The site on the penicillinase repressor from Halobacteria posed a problem of mixed chemistry. Its helices presented aliphatic and aromatic side chains among charged ones, while an adjoining loop exposed backbone groups that would otherwise hydrogen-bond to water. A binder had to cover the nonpolar surface without leaving buried polar groups unpaired. The binder in this case was a nanobody, and both chains are numbered sequentially as shown, without an antibody numbering scheme.

The target sequence, possibly a single domain of the protein, was: MTMRDQIWNAALEQLVAKGKFKAAEVMDELDLSERQRQTVRRTLRQLEEQGWLSRESKQSGIWRLGKKGRMLLNVSEDTIDESRE

The starting nanobody was: QVQLVESGGGLVQAGGSLRLSCAASRRLSLIAYTAWFRQAPGKEREFVAKILGSGYGPTYGDSVKGRFTISRDNAEYLVYLQMDSLKPEDTAVYYCAATRSIFAGGRPSDYDYWGQGTQVTVSS

Modelled complex:
């Protein structure tokens, strides 16, 4: 399983649980060190560019399921709620 | 602890049709792909079809293109495999599988959740 796959899976776990996440929570879940922070942030930005994730603003640091994710994944009322933003 | 459950298997004559259904024992959120695989005796598990959790983007293995249709009922959270123009070569145990990975392809190792399988037998 690649680092990209691990980051995606960890992000999805946070989205299922809380509807949003910060990069630090993904790092904590994967037991990653600070030297891997830039890799995690780059991966999240690539997923955002592709439409799978989004942020309210680039300054926010709070990630949510992006438009492509909401359109193409199986989303339930208990997982992703726009009102949680 | 989540179990997928297949139904709709059975015995059918060549040229006939069957529809398989896949349900989860409890609702899975944020599924990226649900897929069907099959395994004939003495062979490895073969990719049959996959579909996005939303019901878009069906993809098929070469051996079933044009004959099988994967679909999703979003209201009931069921995934179907409509199998038409069945051949004896389609005889196999059919498995439903699912994953949250958006990177999943046609390999069984790409999928995290599996059903027990349902037997489909096509007689000539």
């Amino acid at each position: 399983m690649t680092m990209r796959d691990q980051i995606w899976n960890a992000a999805l776990e946070q989205l299922v649980a809380k509807g949003k996440f910060k990069a630090a929570e993904v790092m904590d879940e994967l037991d990653l060190s600070e030297r891997q922070r830039q890799t995690v942030r780059r991966t999240l930005r690539q997923l955002e560019e592709q439409g799978w994730l989004s942020r309210e603003s680039k300054q926010s640091g709070i990630w949510r399921l992006g438009k492509k994710g909401r359109m193409l994944l199986n989303v339930s009322e208990d997982t992703i709620d726009e009102s949680r933003e | 602890q989540v179990q997928l459950v297949e139904s709709g298997g059975g015995l059918v004559q060549a040229g006939g049709s069957l529809r398989l259904s896949c349900a989860a024992s409890r609702r899975l959120s944020l599924i990226a792909y649900t897929a069907w695989f099959r395994q004939a005796p003495g062979k490895e598990r073969e990719f049959v079809a996959k579909i996005l959790g939303s019901g878009y983007g069906p993809t098929y293995g070469d051996s079933v293109k044009g004959r099988f249709t994967i679909s999703r009922d979003n209201a009931e959270y069921l995934v179907y495999l409509q199998m038409d123009s069945l051949k004896p070569e389609d005889t196999a145990v059919y498995y439903c599988a699912a994953t949250r990975s958006i990177f999943a392809g046609g390999r069984p190792s790409d999928y995290d959740y599996w059903g027990q399988g349902t037997q489909v037998t096509v007689s000539s």

Every structure was computed, and every verdict on binding is a prediction from the modelled interface, not a measurement.

At the outset, the nanobody's CDR1 formed backbone hydrogen bonds with target N74, CDR2 met target L72, and CDR3 lay along the helix bearing target W8. Each candidate was made from the template, meaning the best design up to that point.

The first candidate combined I31T, R100V and F103K. Binder I31 had paired its backbone with target N74, R100 had touched target W8 and L12 and formed a salt bridge with E13, and F103 had covered target R4, D5 and W8. By the model, this candidate was far less likely to bind. No reliable pose emerged; the loss of charge pairing and nonpolar surface may both have contributed.

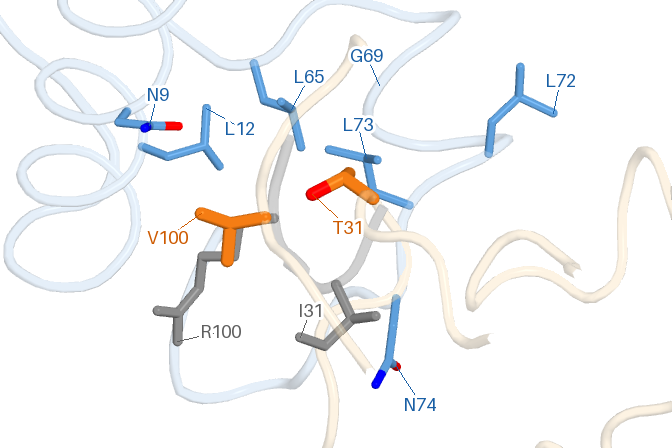
I31T and R100V are laid onto the earlier pose, with old side chains in gray, new ones in orange, and target residues including L12, L73 and N74 in blue. Throughout, dashed lines are the polar contacts of just the one model drawn; the discussion ignores those that don't recur across predictions.

L52W replaced a CDR2 leucine that only grazed target L72. The model found the result far more likely to bind, and it became the template. Binder W52 lay against both L72 and the target's own W52, and neighbouring binder G53 gained a backbone hydrogen bond with L72, although framework R72 lost its hold on target N74. The broad indole probably filled space that leucine had left open.

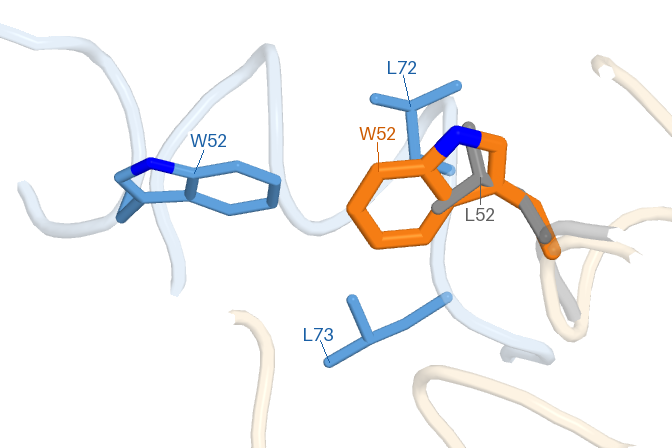
L52W is shown with target W52, L72 and L73.

In CDR3, I102Y replaced an isoleucine that rested on target W8 and W52. Binding was predicted to be less likely. The tyrosine also reached target L47, and binder S101 gained a hydrogen bond to target N9, but binder F103 lost contact with target R4. The larger ring may have fitted awkwardly despite its longer reach.

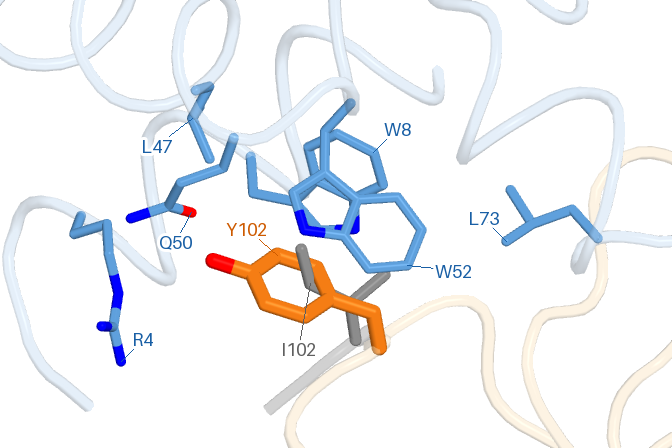
I102Y is shown with target R4, W8, L47 and W52.

S54M altered a CDR2 serine that touched target L72 and hydrogen-bonded to the backbone of M71 and L72. This candidate was less likely to bind, according to the model. Methionine kept the backbone pairing with L72 and spread across target M71 to N74, but lacked the hydroxyl's hydrogen bonds. Either that loss or its added bulk could have been responsible.

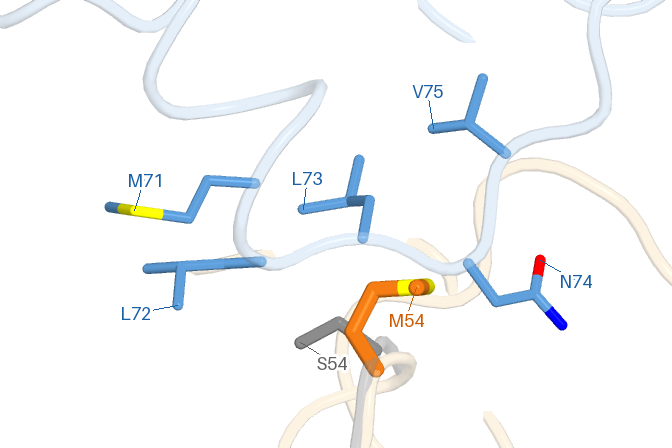
S54M appears beside target M71, L72, L73 and N74.

S29W enlarged a CDR1 serine that, in the template, only skimmed target V16, N74, S76, D78 and T79. The predicted likelihood of binding rose, and the replacement was carried forward. The tryptophan settled against target N74, V75 and S76, presumably giving this loop a broad face to rest on where serine had offered little.

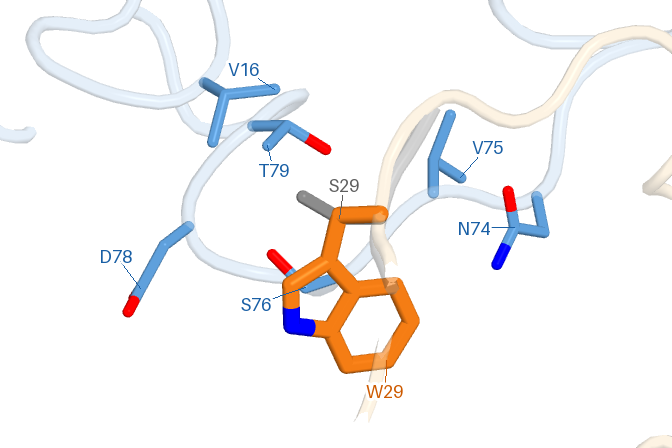
S29W is shown with target residues including N74, V75 and S76.

W52I exchanged the binder tryptophan lying against target W52 and L72 for a branched aliphatic residue. The model judged binding far less likely. It could not place the nanobody with confidence, which suggested that hydrophobicity was insufficient here without the size or flatness of the ring.

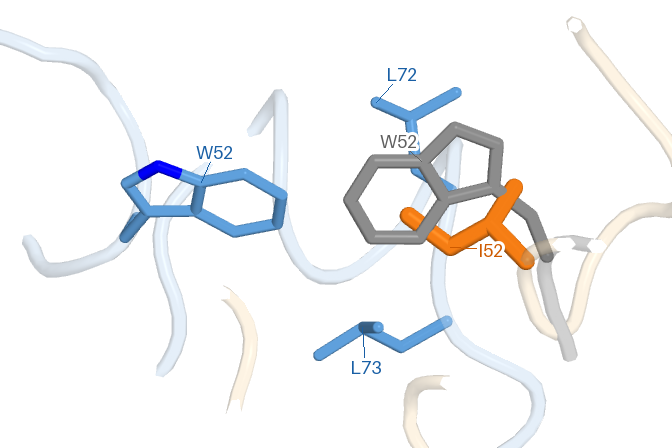
W52I is shown with target W52, L72 and L73.

W29S, W52L and R100N were made together. The two tryptophans had covered the target's N74 to S76 stretch and its W52 and L72, while binder R100 had engaged target W8, L12 and E13. The combination was far less likely to bind by the model, and its pose was uncertain. Because it amounted to the starting nanobody with R100N alone, the loss of a defined pose hinted that the arginine also mattered.

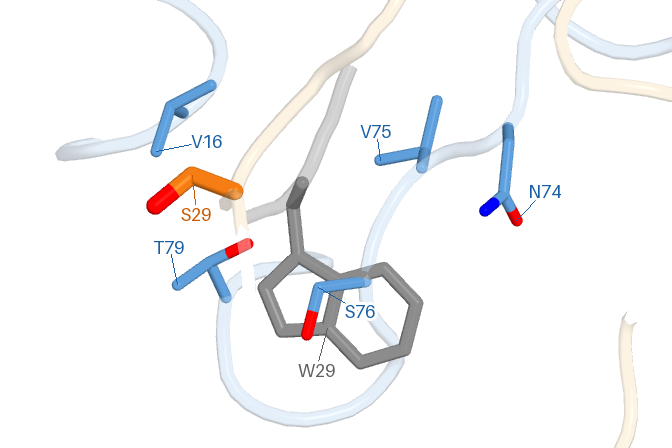
W29S is shown with target V16, N74, V75, S76 and T79.

S54Y put an aromatic ring in place of the serine bonded to the backbone of target M71 and L72. Predicted binding became far less likely. No dependable arrangement was found, possibly because tyrosine could not be accommodated so close to the target's main chain.

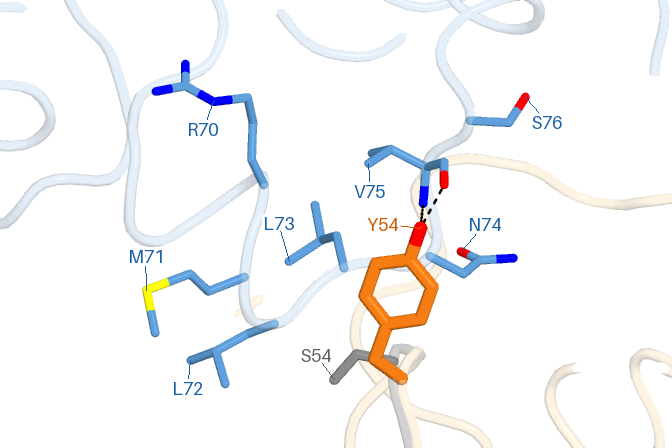
S54Y appears alongside target R70 to S76.

I102Y was tried again on the template that now carried W29, where the isoleucine still touched target W8 and W52. The model again made the candidate less likely to bind. Tyrosine kept both contacts and added target L47, so the contacts did not explain the decline. Burial of its hydroxyl among nonpolar groups was one possible cost.

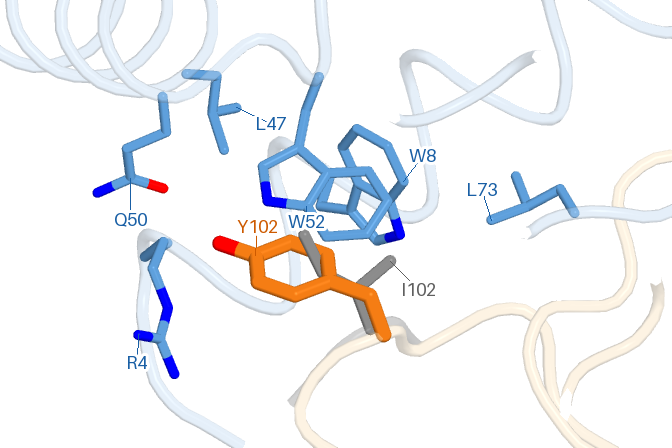
I102Y is shown with target W8, L47, Q50 and W52.

Another candidate carried L30Q, I31A and Y56K. Binder L30 had nestled among target L12, L15, V16, L73, V75 and T79, both L30 and I31 had made backbone hydrogen bonds with target N74, and Y56 had touched target L72. Binding was computed to be far less likely. Q30 retained only V16, A31 made no lasting contact, and binder L28 also lost its bond to N74, while K56 still reached L72. New contacts from binder W52 to target L73 and from binder S101 to target D5 did not compensate. CDR1 appeared to have loosened, although the replacements could not be separated.

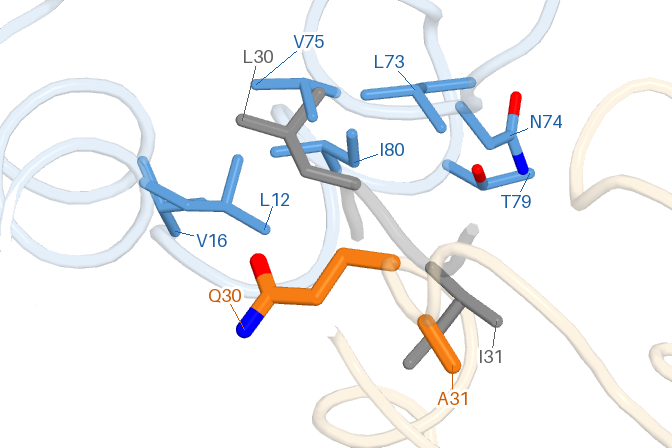
L30Q and I31A are shown with target residues including L12, V16, L73 and N74.

Y56A, F103W and R107S followed as a set. Binder Y56 had leaned on target L72, F103 had covered target R4, D5 and W8, and R107 had made no persistent contact. By the model this candidate was more likely to bind, and all three replacements entered the template. W103 kept the phenylalanine's partners and added target L47, A56 scarcely reached L72, and S107 remained without a steady partner. The larger ring was a plausible source of the gain, but its effect was not isolated.

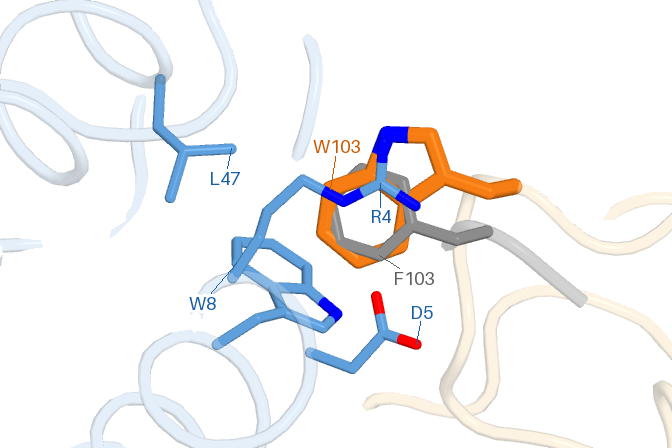
F103W is shown with target R4, D5, W8 and L47.

W52V shortened the binder residue that spanned target W52 and L72. The resulting nanobody was predicted to be far less likely to bind. Valine touched only L72, while binder L30 lost target T79 and binder S54 lost its side-chain hydrogen bond to L72. As with leucine, an aliphatic side chain seemed unable to bridge to the target's tryptophan.

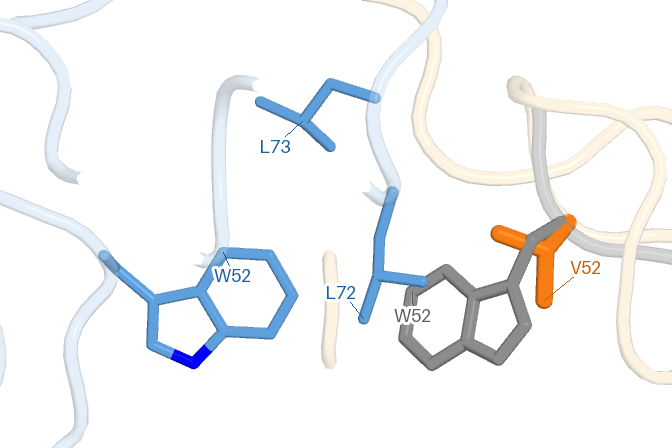
W52V appears with target W52, L72 and L73.

W29S, W52L and A56Y restored three starting residues. Binder W29 had lain on target N74 to S76, binder W52 on target W52 and L72, and A56 had just brushed L72. The model rated binding far less likely. Y56 regained contact with L72, but S29 and L52 made only glancing contacts, binder L30 lost target L15, and binder S54 lost its bond to target M71. The tyrosine apparently could not make up for the missing tryptophans.

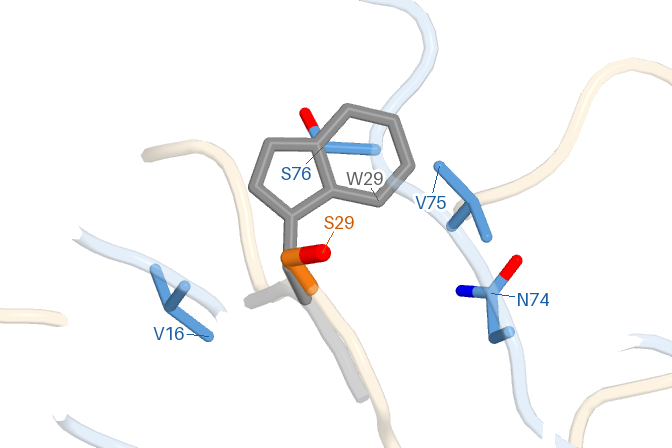
W29S is shown with target V16, N74, V75 and S76.

L30Q was then made alone, replacing the leucine that sat in the target's nonpolar cluster around L12, V16 and L73 and bonded through its backbone to N74. This change left the nanobody far less likely to bind in the model. Glutamine kept those three nonpolar neighbours but lost target L15, V75 and T79, along with the hydrogen bonds to N74. A polar amide probably suited the cluster poorly, and the leucine may also have held its own backbone in position for pairing.

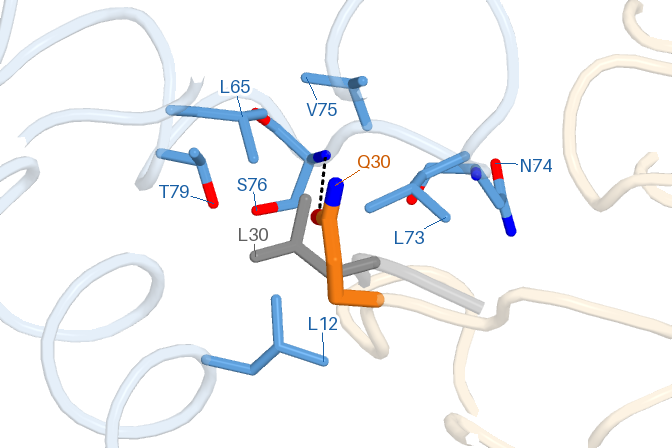
L30Q is shown with target residues including L12, L73, N74 and V75.

I31N, R100Q and I102V together altered the binder residues that paired with target N74, formed the salt bridge to target E13, and rested on target W8 and W52, respectively. The prediction was that binding was far less likely. With no trustworthy pose, the cause could not be assigned, though weakening CDR1 and CDR3 at once was a reasonable explanation.

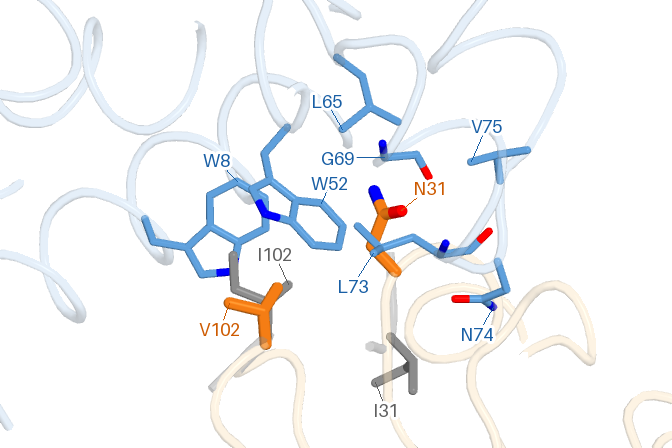
I31N and I102V are laid onto the earlier pose near target W8, W52, L73 and N74.

S54G removed the side chain that hydrogen-bonded to the backbone of target M71 and L72. The model found this candidate about as likely to bind as the template, which was retained. Glycine preserved the backbone pairing with L72, although binder I31 lost its corresponding pairing with target N74. The hydroxyl therefore seemed dispensable, making bulk the better explanation for the methionine and tyrosine results.

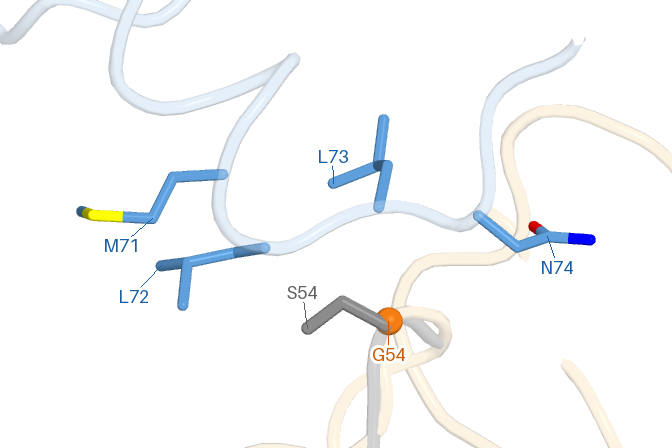
S54G appears beside target M71, L72, L73 and N74.

S54Y was revisited on the template containing A56, W103 and S107, where the serine still bonded to target M71 and L72. Once more, binding was far less likely by the model. This time a pose was obtained, in which tyrosine touched both residues and kept the backbone pairing with L72, but the serine's side-chain bonds were gone. Binder I31 gained contact with target N74 while binder L30 lost target T79, suggesting that making room for the ring shifted the wider interface.

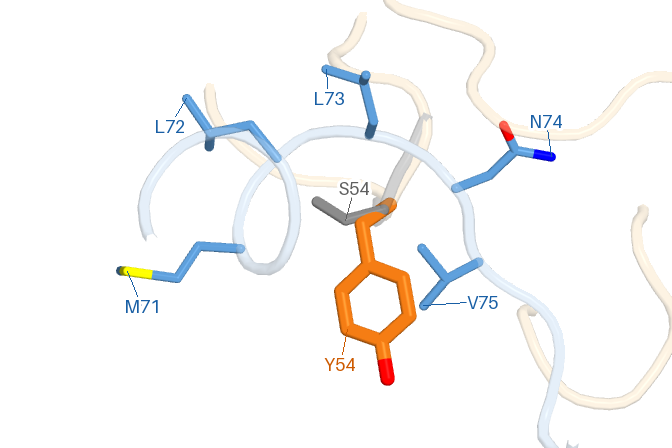
S54Y is shown with target M71 to V75.

L28I exchanged isomers at a CDR1 position that engaged target N74 through its backbone. The modelled likelihood of binding was essentially unchanged, and the template kept its leucine. The hydrogen bond persisted, and binder I31 gained contact with N74. Side-chain branching probably mattered little where the main chain made the interaction.

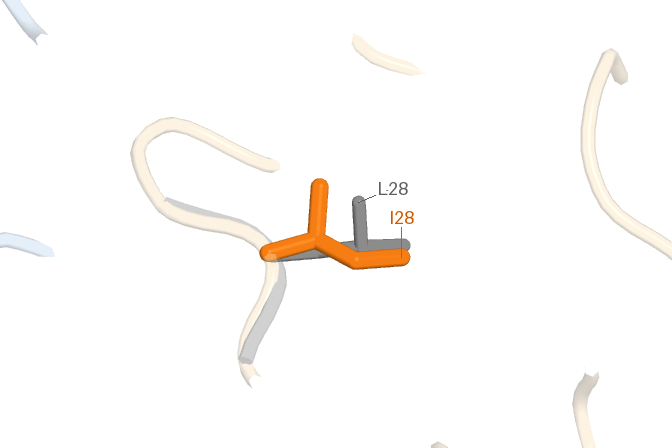
L28I is shown with no target residue close enough to be drawn.

A32V enlarged a CDR1 alanine that lightly touched target L72 and L73. The candidate was far less likely to bind, by the model. Valine pressed against L73, and adjacent binder I31 lost its backbone pairing with target N74. That pairing had also been lost without penalty in S54G, so it was an incomplete explanation, and crowding by the branched side chain may have contributed.

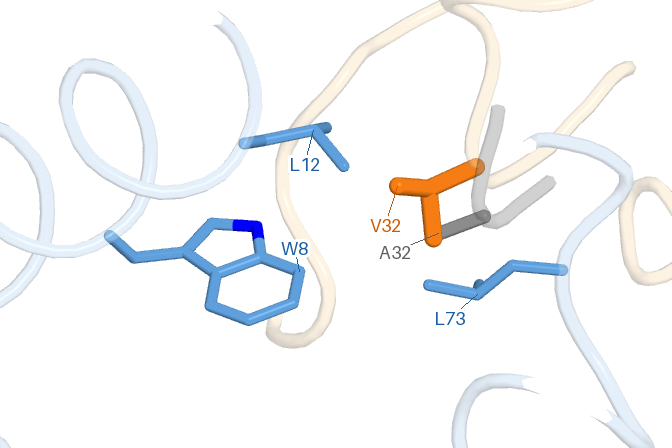
A32V is shown with target W8, L12 and L73.

The best design overall carried S29W, L52W, Y56A, F103W and R107S. Its interface was modelled with confidence, and it was predicted to be far more likely to bind than the starting nanobody.

Its sequence was: QVQLVESGGGLVQAGGSLRLSCAASRRLWLIAYTAWFRQAPGKEREFVAKIWGSGAGPTYGDSVKGRFTISRDNAEYLVYLQMDSLKPEDTAVYYCAATRSIWAGGSPSDYDYWGQGTQVTVSS

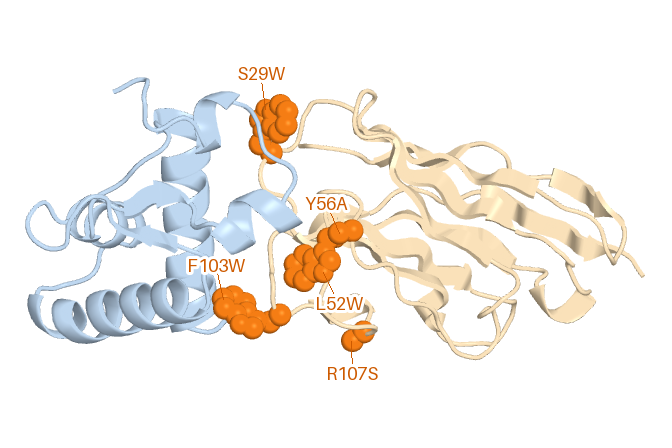
The final complex is shown with the target in pale blue, the binder in pale orange, and the side chains that differ from the start as orange spheres.

The predictions favored a binder that paired its backbone with the target at N74, through binder positions 28, 30 and 31, and at L72, through positions 53 and 54, with well-fitted nonpolar side chains around those bonds. The clearest preferences were for leucine at position 30, in the cluster around target L12, V16 and L73, and for tryptophan at position 52, spanning target W52 and L72. Tryptophan at position 29 gave a smaller gain against the target loop. In CDR3, isoleucine was preferred to tyrosine at position 102 beside target W8, while the support for arginine at 100 opposite target E13, and for an aromatic ring at 103, came only from combined replacements. The model disfavored glutamine at position 30, aliphatic residues at 52, and added bulk at 32 or 54, where alanine and either serine or glycine, respectively, fared best.